Designing a nanobody against a Coriobacteriia nucleotidyltransferase domain protein

The target is a polymerase beta nucleotidyltransferase domain-containing protein from Coriobacteriia.

Target sequence: MLTIEDIAEALREAVAPYDVRAGYLFGSFARGEEERQSDVDVRLECGHDVNYSDLLSMQELLEERLGRSVEIVTNPPEFMRPAFRKRIQQDEVLLYETA

Starting nanobody, numbered sequentially along the chain: EVQLVESGGGLVQPGGSLRLSCAASGFTFSIYNMGWFRQAPGQEREFVALIRVIGGRTDYSDSAKGRFTISRDNAKNTVYLQMNSLKPEDTGVYFCAADREGYVRLRPERFDYWGQGTQVTVSS

Folding the sequences together gives this model.
Amino acid sequence: MLTIEDIAEALREAVAPYDVRAGYLFGSFARGEEERQSDVDVRLECGHDVNYSDLLSMQELLEERLGRSVEIVTNPPEFMRPAFRKRIQQDEVLLYETA
Amino acid sequence: EVQLVESGGGLVQPGGSLRLSCAASGFTFSIYNMGWFRQAPGQEREFVALIRVIGGRTDYSDSAKGRFTISRDNAKNTVYLQMNSLKPEDTGVYFCAADREGYVRLRPERFDYWGQGTQVTVSS
């Protein structure tokens, strides 16, 4: 069974080559409501130079390491739909942050 | 009521160019990532291009890189796809789509709003 610590370790490794400034877990894993086929949901705060190919590479490595589907979102919460924003702000668990 | 209305499709010879437009209404355009997908007969809808709100970053499918350019005009609530060096493989219905969360994996089910599409046909 995947733990938040397992996800955090995988995330640190996946983002290490890139200018990722913070990463947050949200969704069912953050709420402790995950099931066998639940996606792992992550929000990343990235520097301007992180491109789509980089993001796709991070997502693929995470999926390989965690053995399940991973969804990454990159928009700031203030741009997200209010209901979505409220849920992620209530649920988010910091997994990774640079200084 | 949210609407995305595509225009600019048509018949063009190989090597030709088209410029697609997508006029948006009923939502705050400037905070959505905007993208183009296409669907050939008998195929799944596939990603073509995206323009993100953060940093104005654009992303393209491998088949679109170097030939297509996505842009947006927030004052006109419009996103564009300039398509150059068109090939028969580019034939299909082109859909405008809007995403507010910024998903990395660009699957159709992740997009909030869709247009009805505009037909692009590339043939001699």

Every structure and outcome here is a prediction, and none comes from measurement.

The first mutant carries R100Q in CDR3, and computed binding stays about level. Arginine hydrogen-bonds to the backbone of target F79 and M80 and lies against both residues and R81. Glutamine loses the bond to M80 and the packing on F79 but keeps the rest, including a main-chain bond to target N75, which may be enough. R100 stays.

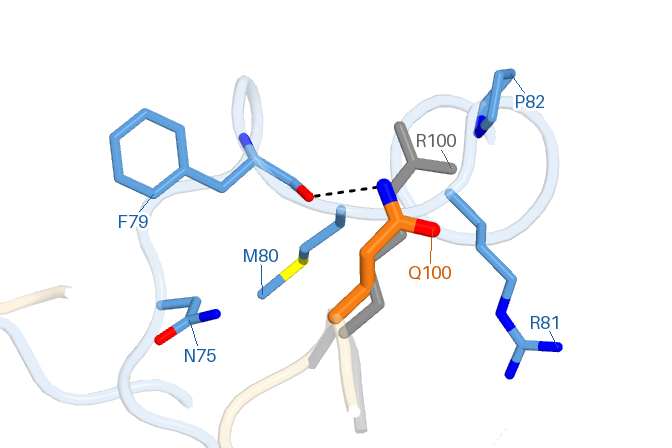
R100Q is shown with the old side chain in gray, the new one in orange, and target N75, F79, M80, R81 and P82 in blue. Throughout, dashed lines are the polar contacts of just the one model drawn; the text follows the consensus of the predictions, so the two can differ.

With Y113T, also in CDR3, the modelled interaction gets stronger. Neither tyrosine nor threonine has a lasting contact with the target. Binder V104 gains a contact with target L56, but it also did so in R100Q without benefit, so the contacts do not explain the gain. This mutant becomes the best design so far.

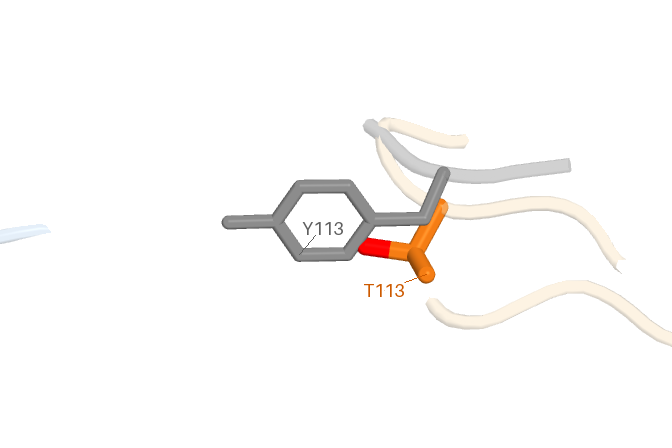
Y113T is shown, with no target residue near enough to draw.

Adding D112Q next door makes computed binding go up. Aspartate forms a salt bridge with target R81, whereas neutral glutamine only rests against it. In CDR2, binder R57 gains a salt bridge to target D49 and a hydrogen bond to the backbone of target H48, while binder I54 leaves target F79. The lost bridge appears dispensable, perhaps because binder E101 also pairs with R81. The substitution is kept.

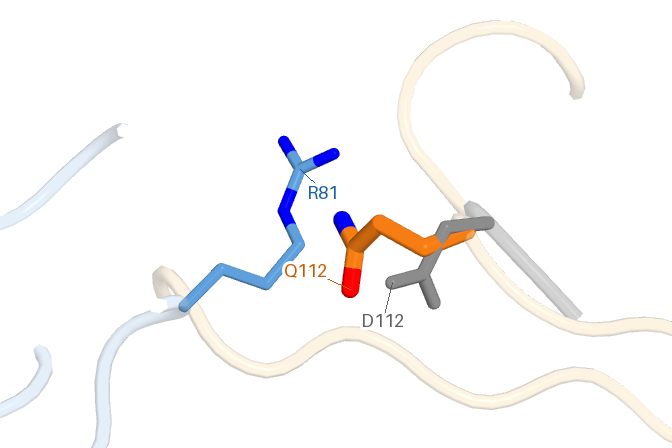
D112Q is shown beside target R81.

The mutant N33V + G55N + V104F alters all three CDRs, and computed binding falls sharply. Binder N33 and G55 only graze the target, but V104 nestles against target L55, L56 and I72 and pairs its backbone with that of I72. The mutant cannot be placed reliably on the target. A phenyl ring may be too large for that hydrophobic site, although the three effects cannot be separated. None is kept.

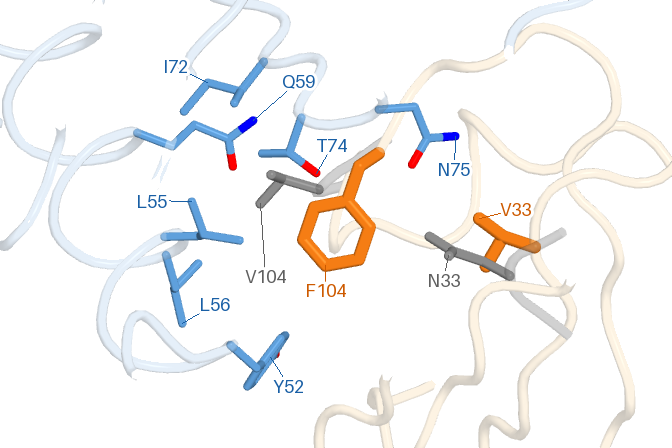
V104F and N33V are shown with target Y52, L55, L56, Q59, I72, T74 and N75.

Y103G, in CDR3, makes the modelled interaction much weaker. Tyrosine packs against V73 on a target strand, while glycine scarcely reaches V73 or I72. Removing the ring probably costs hydrophobic contact and may also loosen the loop between binder G102 and V104, which both make backbone hydrogen bonds to the target. Y103 is retained.

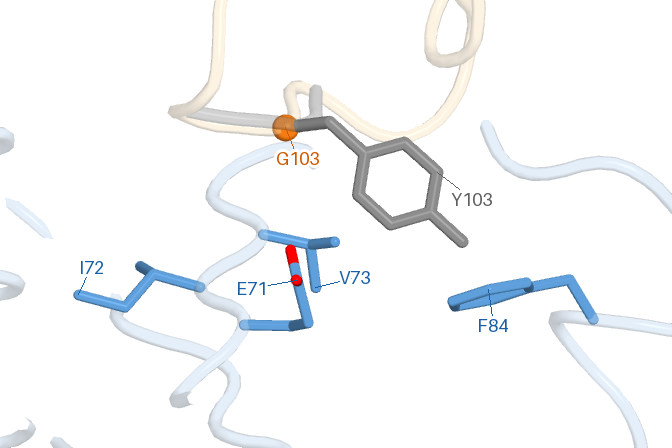
Y103G is shown with target E71, I72, V73 and F84.

For I54V + D59F + R110N, computed binding rises. In CDR2, valine has less contact with target P76 than isoleucine had, while phenylalanine keeps aspartate's contact with target Y52 and extends it to L56. In CDR3, asparagine gives up arginine's salt bridge to target E71. Elsewhere, binder L50 meets target Y52, and binder R105 gains hydrogen bonds to target S69 and the V70 backbone. An aromatic ring plausibly suits the Y52 and L56 surface better than a carboxylate does, but no substitution can be credited alone. All three enter the best design so far.

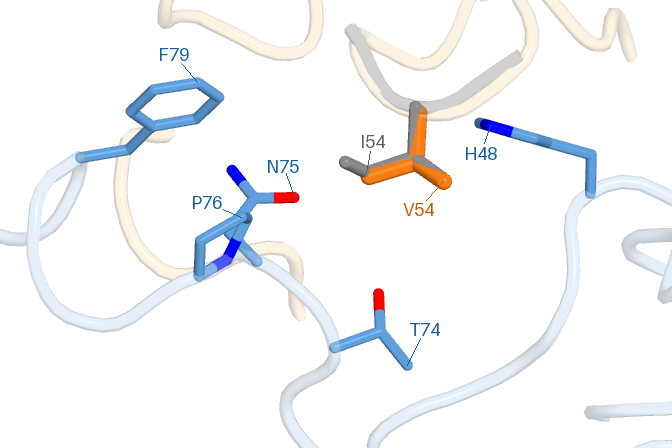
I54V is shown with target H48, T74, N75, P76 and F79.

G55L in CDR2 leaves the modelled interaction essentially unchanged. Glycine only brushes target H48, and leucine packs against it. Covering this polar loop residue seems to add little, so a new contact need not be a useful one. Binder G55 stays.

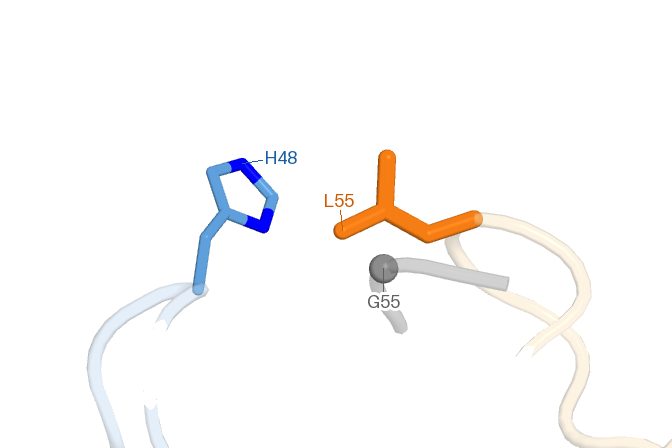
G55L is shown next to target H48.

When CDR3 takes D99K + R105K + L106F, computed binding drops steeply. Beforehand, D99 hardly meets target N75, L106 leans on target Y52, and R105 forms salt bridges with target E63 and E71 alongside its hydrogen bonds. Afterwards, no dependable binding arrangement emerges. Lysine cannot reproduce arginine's spread of hydrogen bonds, but the charge reversal at 99 or the extra bulk at 106 could equally be responsible. The mutant is set aside.

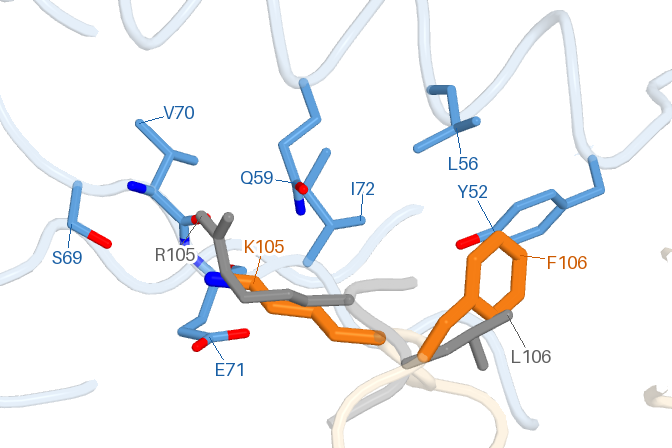
R105K and L106F, laid onto the earlier design's pose, are shown with target Y52, L56, Q59, S69, V70, E71 and I72.

Y103G is now tried on the design containing V54, F59 and N110, and the modelled interaction gets far weaker. The packing on target V73 again dwindles to a faint touch, and binder E101 loses its own contact with V73. Binder R105 gains a contact with target Q59, which evidently does not compensate. Tyrosine remains.

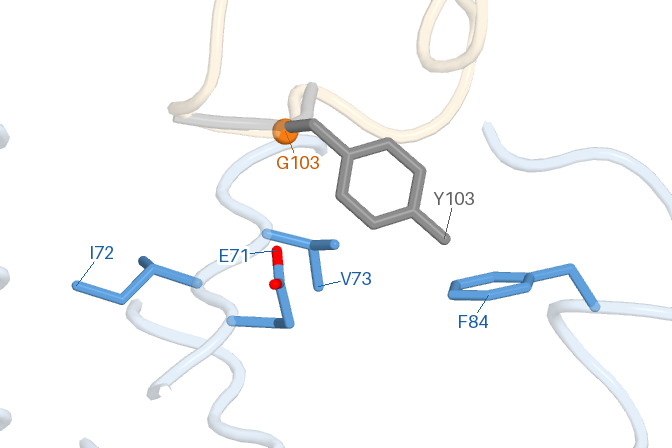
Y103G is shown near target E71, I72, V73 and F84.

With Y103R at the same position, computed binding goes down. Arginine does not take over the packing on target V73 and brings a positive charge close to target R81. Binder R105 also loses its hydrogen bond to target S69. Together with the glycine results, this suggests that the site needs the ring's packing, with repulsion as a possible further cost for arginine. The substitution is dropped.

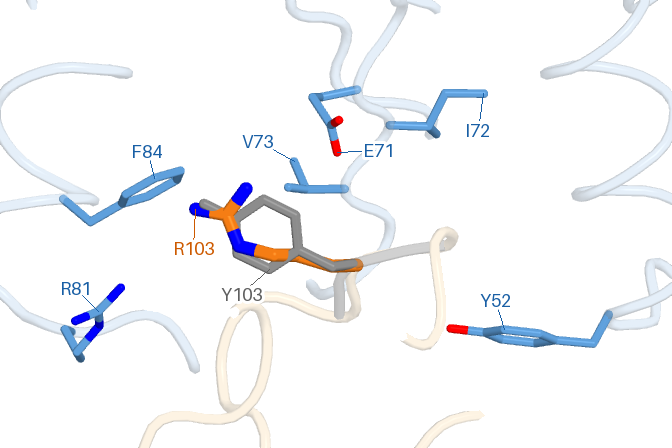
Y103R is shown with target Y52, E71, I72, V73, R81 and F84.

G102P, one residue earlier in CDR3, weakens the modelled interaction greatly. Glycine hydrogen-bonds through its backbone to target T74, and the mutant has no convincing placement on the target. Proline lacks an amide hydrogen and restricts backbone angles, so it probably cannot support this close pairing of the chains. G102 stays.

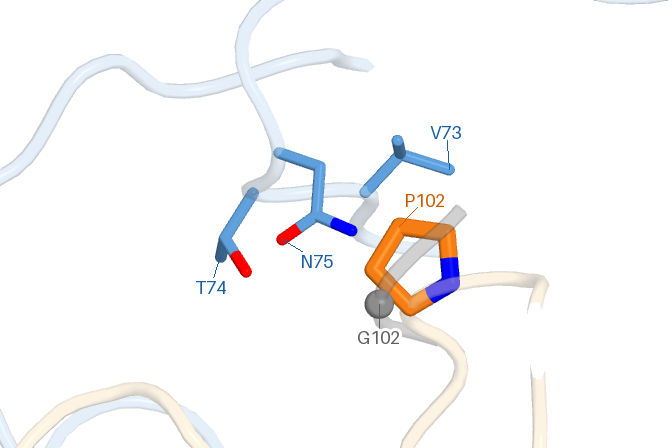
G102P is shown with target V73, T74 and N75.

After R105Q in CDR3, computed binding is about the same. Arginine's salt bridges to target E63 and E71, and its bonds to S69 and V70, give way to glutamine's hydrogen bonds with target Q59 and E63. A long, neutral polar side chain apparently serves about as well by using the neighbouring helix. The best design so far keeps R105.

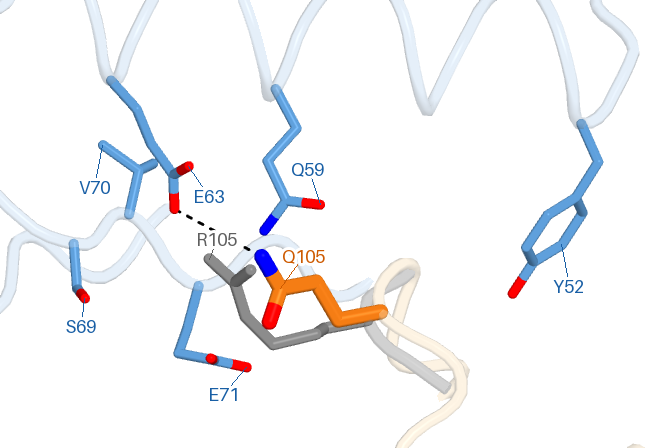
R105Q is shown with target Y52, Q59, E63, S69, V70 and E71.

The mutant G102M shows a large fall in computed binding. In place of glycine's backbone bonds to target T74, there is no trustworthy complex to inspect. Methionine has the amide hydrogen that proline lacks, so a missing donor cannot explain both results. More likely, the position has no room for a side chain or needs a backbone shape that favors glycine. G102 is again retained.

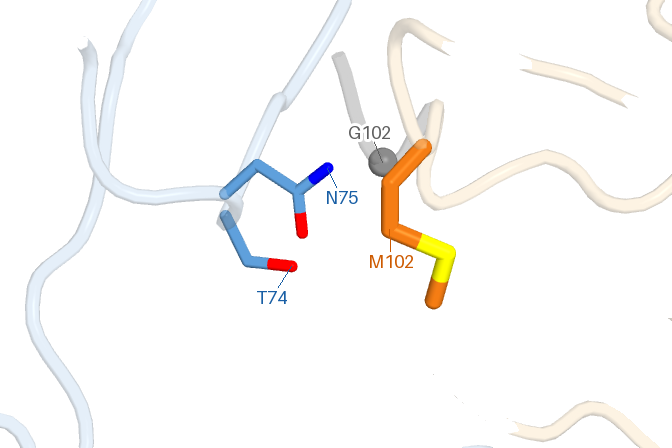
G102M is shown with target T74 and N75.

T58P in CDR2 strengthens the modelled interaction. Neither residue keeps in contact with the target, and neighbouring binder F59 loses its packing on target L56, so the contacts offer no explanation. Proline might steady the local backbone, but that is conjecture. This mutant becomes the best design so far.

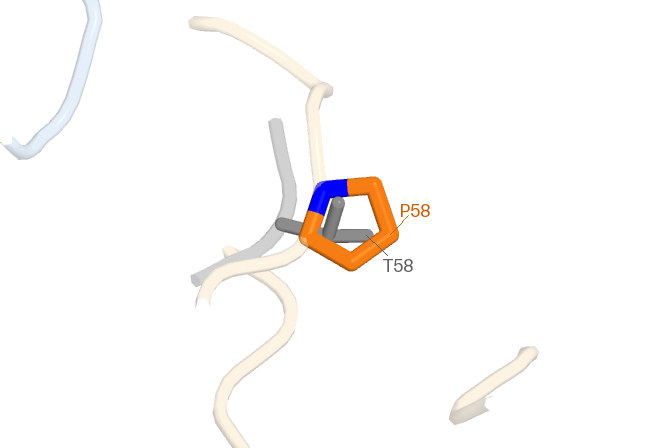
T58P is shown, with no target residue close enough to appear.

When Y103G is made in the design carrying P58, computed binding goes down, though less steeply than before. Glycine only skims target I72 and V73, and binder E101 again loses its contact with V73. The same direction in three backgrounds supports a role for the tyrosine ring, which stays.

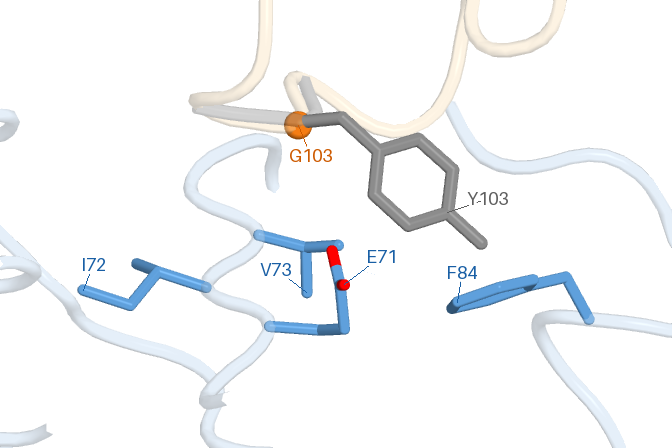
Y103G is shown alongside target E71, I72, V73 and F84.

N110Y in CDR3 makes no appreciable difference to the modelled interaction. Asparagine hardly reaches target E71, whereas tyrosine lies against it and donates a hydrogen bond. Such a bond may do little more than replace one with water. N110 is kept.

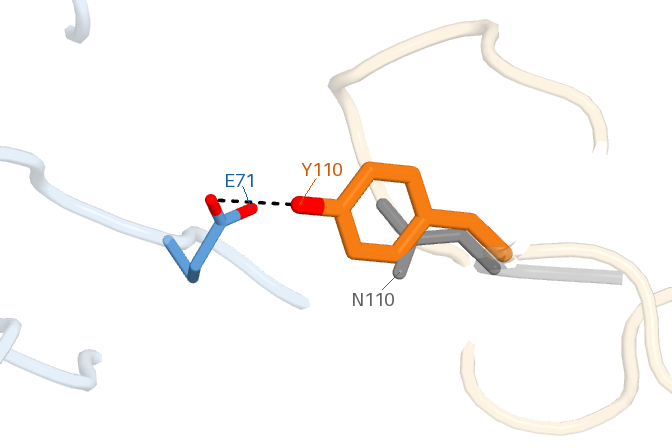
N110Y is shown beside target E71.

The best design overall carries I54V + T58P + D59F + R110N + D112Q + Y113T. Its computed binding is far stronger than that of the starting nanobody, and its interface is predicted with confidence.

Final sequence: EVQLVESGGGLVQPGGSLRLSCAASGFTFSIYNMGWFRQAPGQEREFVALIRVVGGRPFYSDSAKGRFTISRDNAKNTVYLQMNSLKPEDTGVYFCAADREGYVRLRPENFQTWGQGTQVTVSS

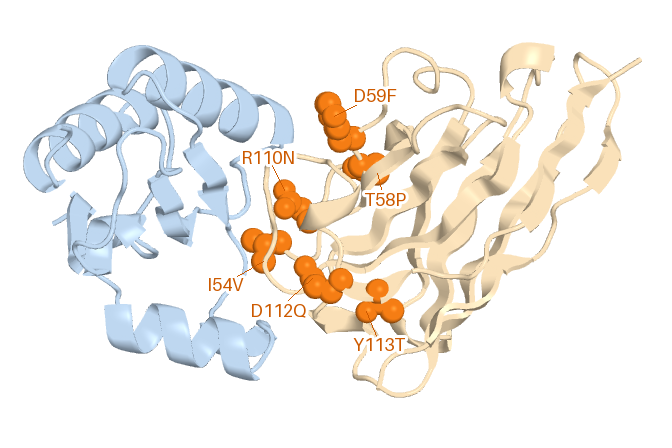
The whole final complex is shown with the target in pale blue, the binder in pale orange, and the side chains that differ from the start as orange spheres.

The predictions favor a binder whose CDR3 residues 100 to 104 run along target I72 to N75, held by backbone hydrogen bonds. Within that stretch they favor glycine at 102 and tyrosine at 103, against target V73. Binder V104 fills the hydrophobic site around target L55, L56 and I72, and binder E101 pairs with target R81, although neither is varied alone. Binder positions 100 and 105 suit long hydrogen-bond donors, with arginine and glutamine about equal.

Around this core, the favored design covers target Y52 with hydrophobic L50, F59 and L106, and target P76 and F79 with aliphatic I31, V53 and V54. The predictions also prefer glutamine to aspartate at binder position 112 and, away from direct contact, proline at 58 and threonine at 113. Extra contacts from binder positions 55 and 110 bring no computed gain. The changes to avoid are replacing G102, removing the ring at 103, and putting a positive charge there beside target R81. The combinations N33V + G55N + V104F and D99K + R105K + L106F are also strongly disfavored, though the substitution responsible in each remains unknown.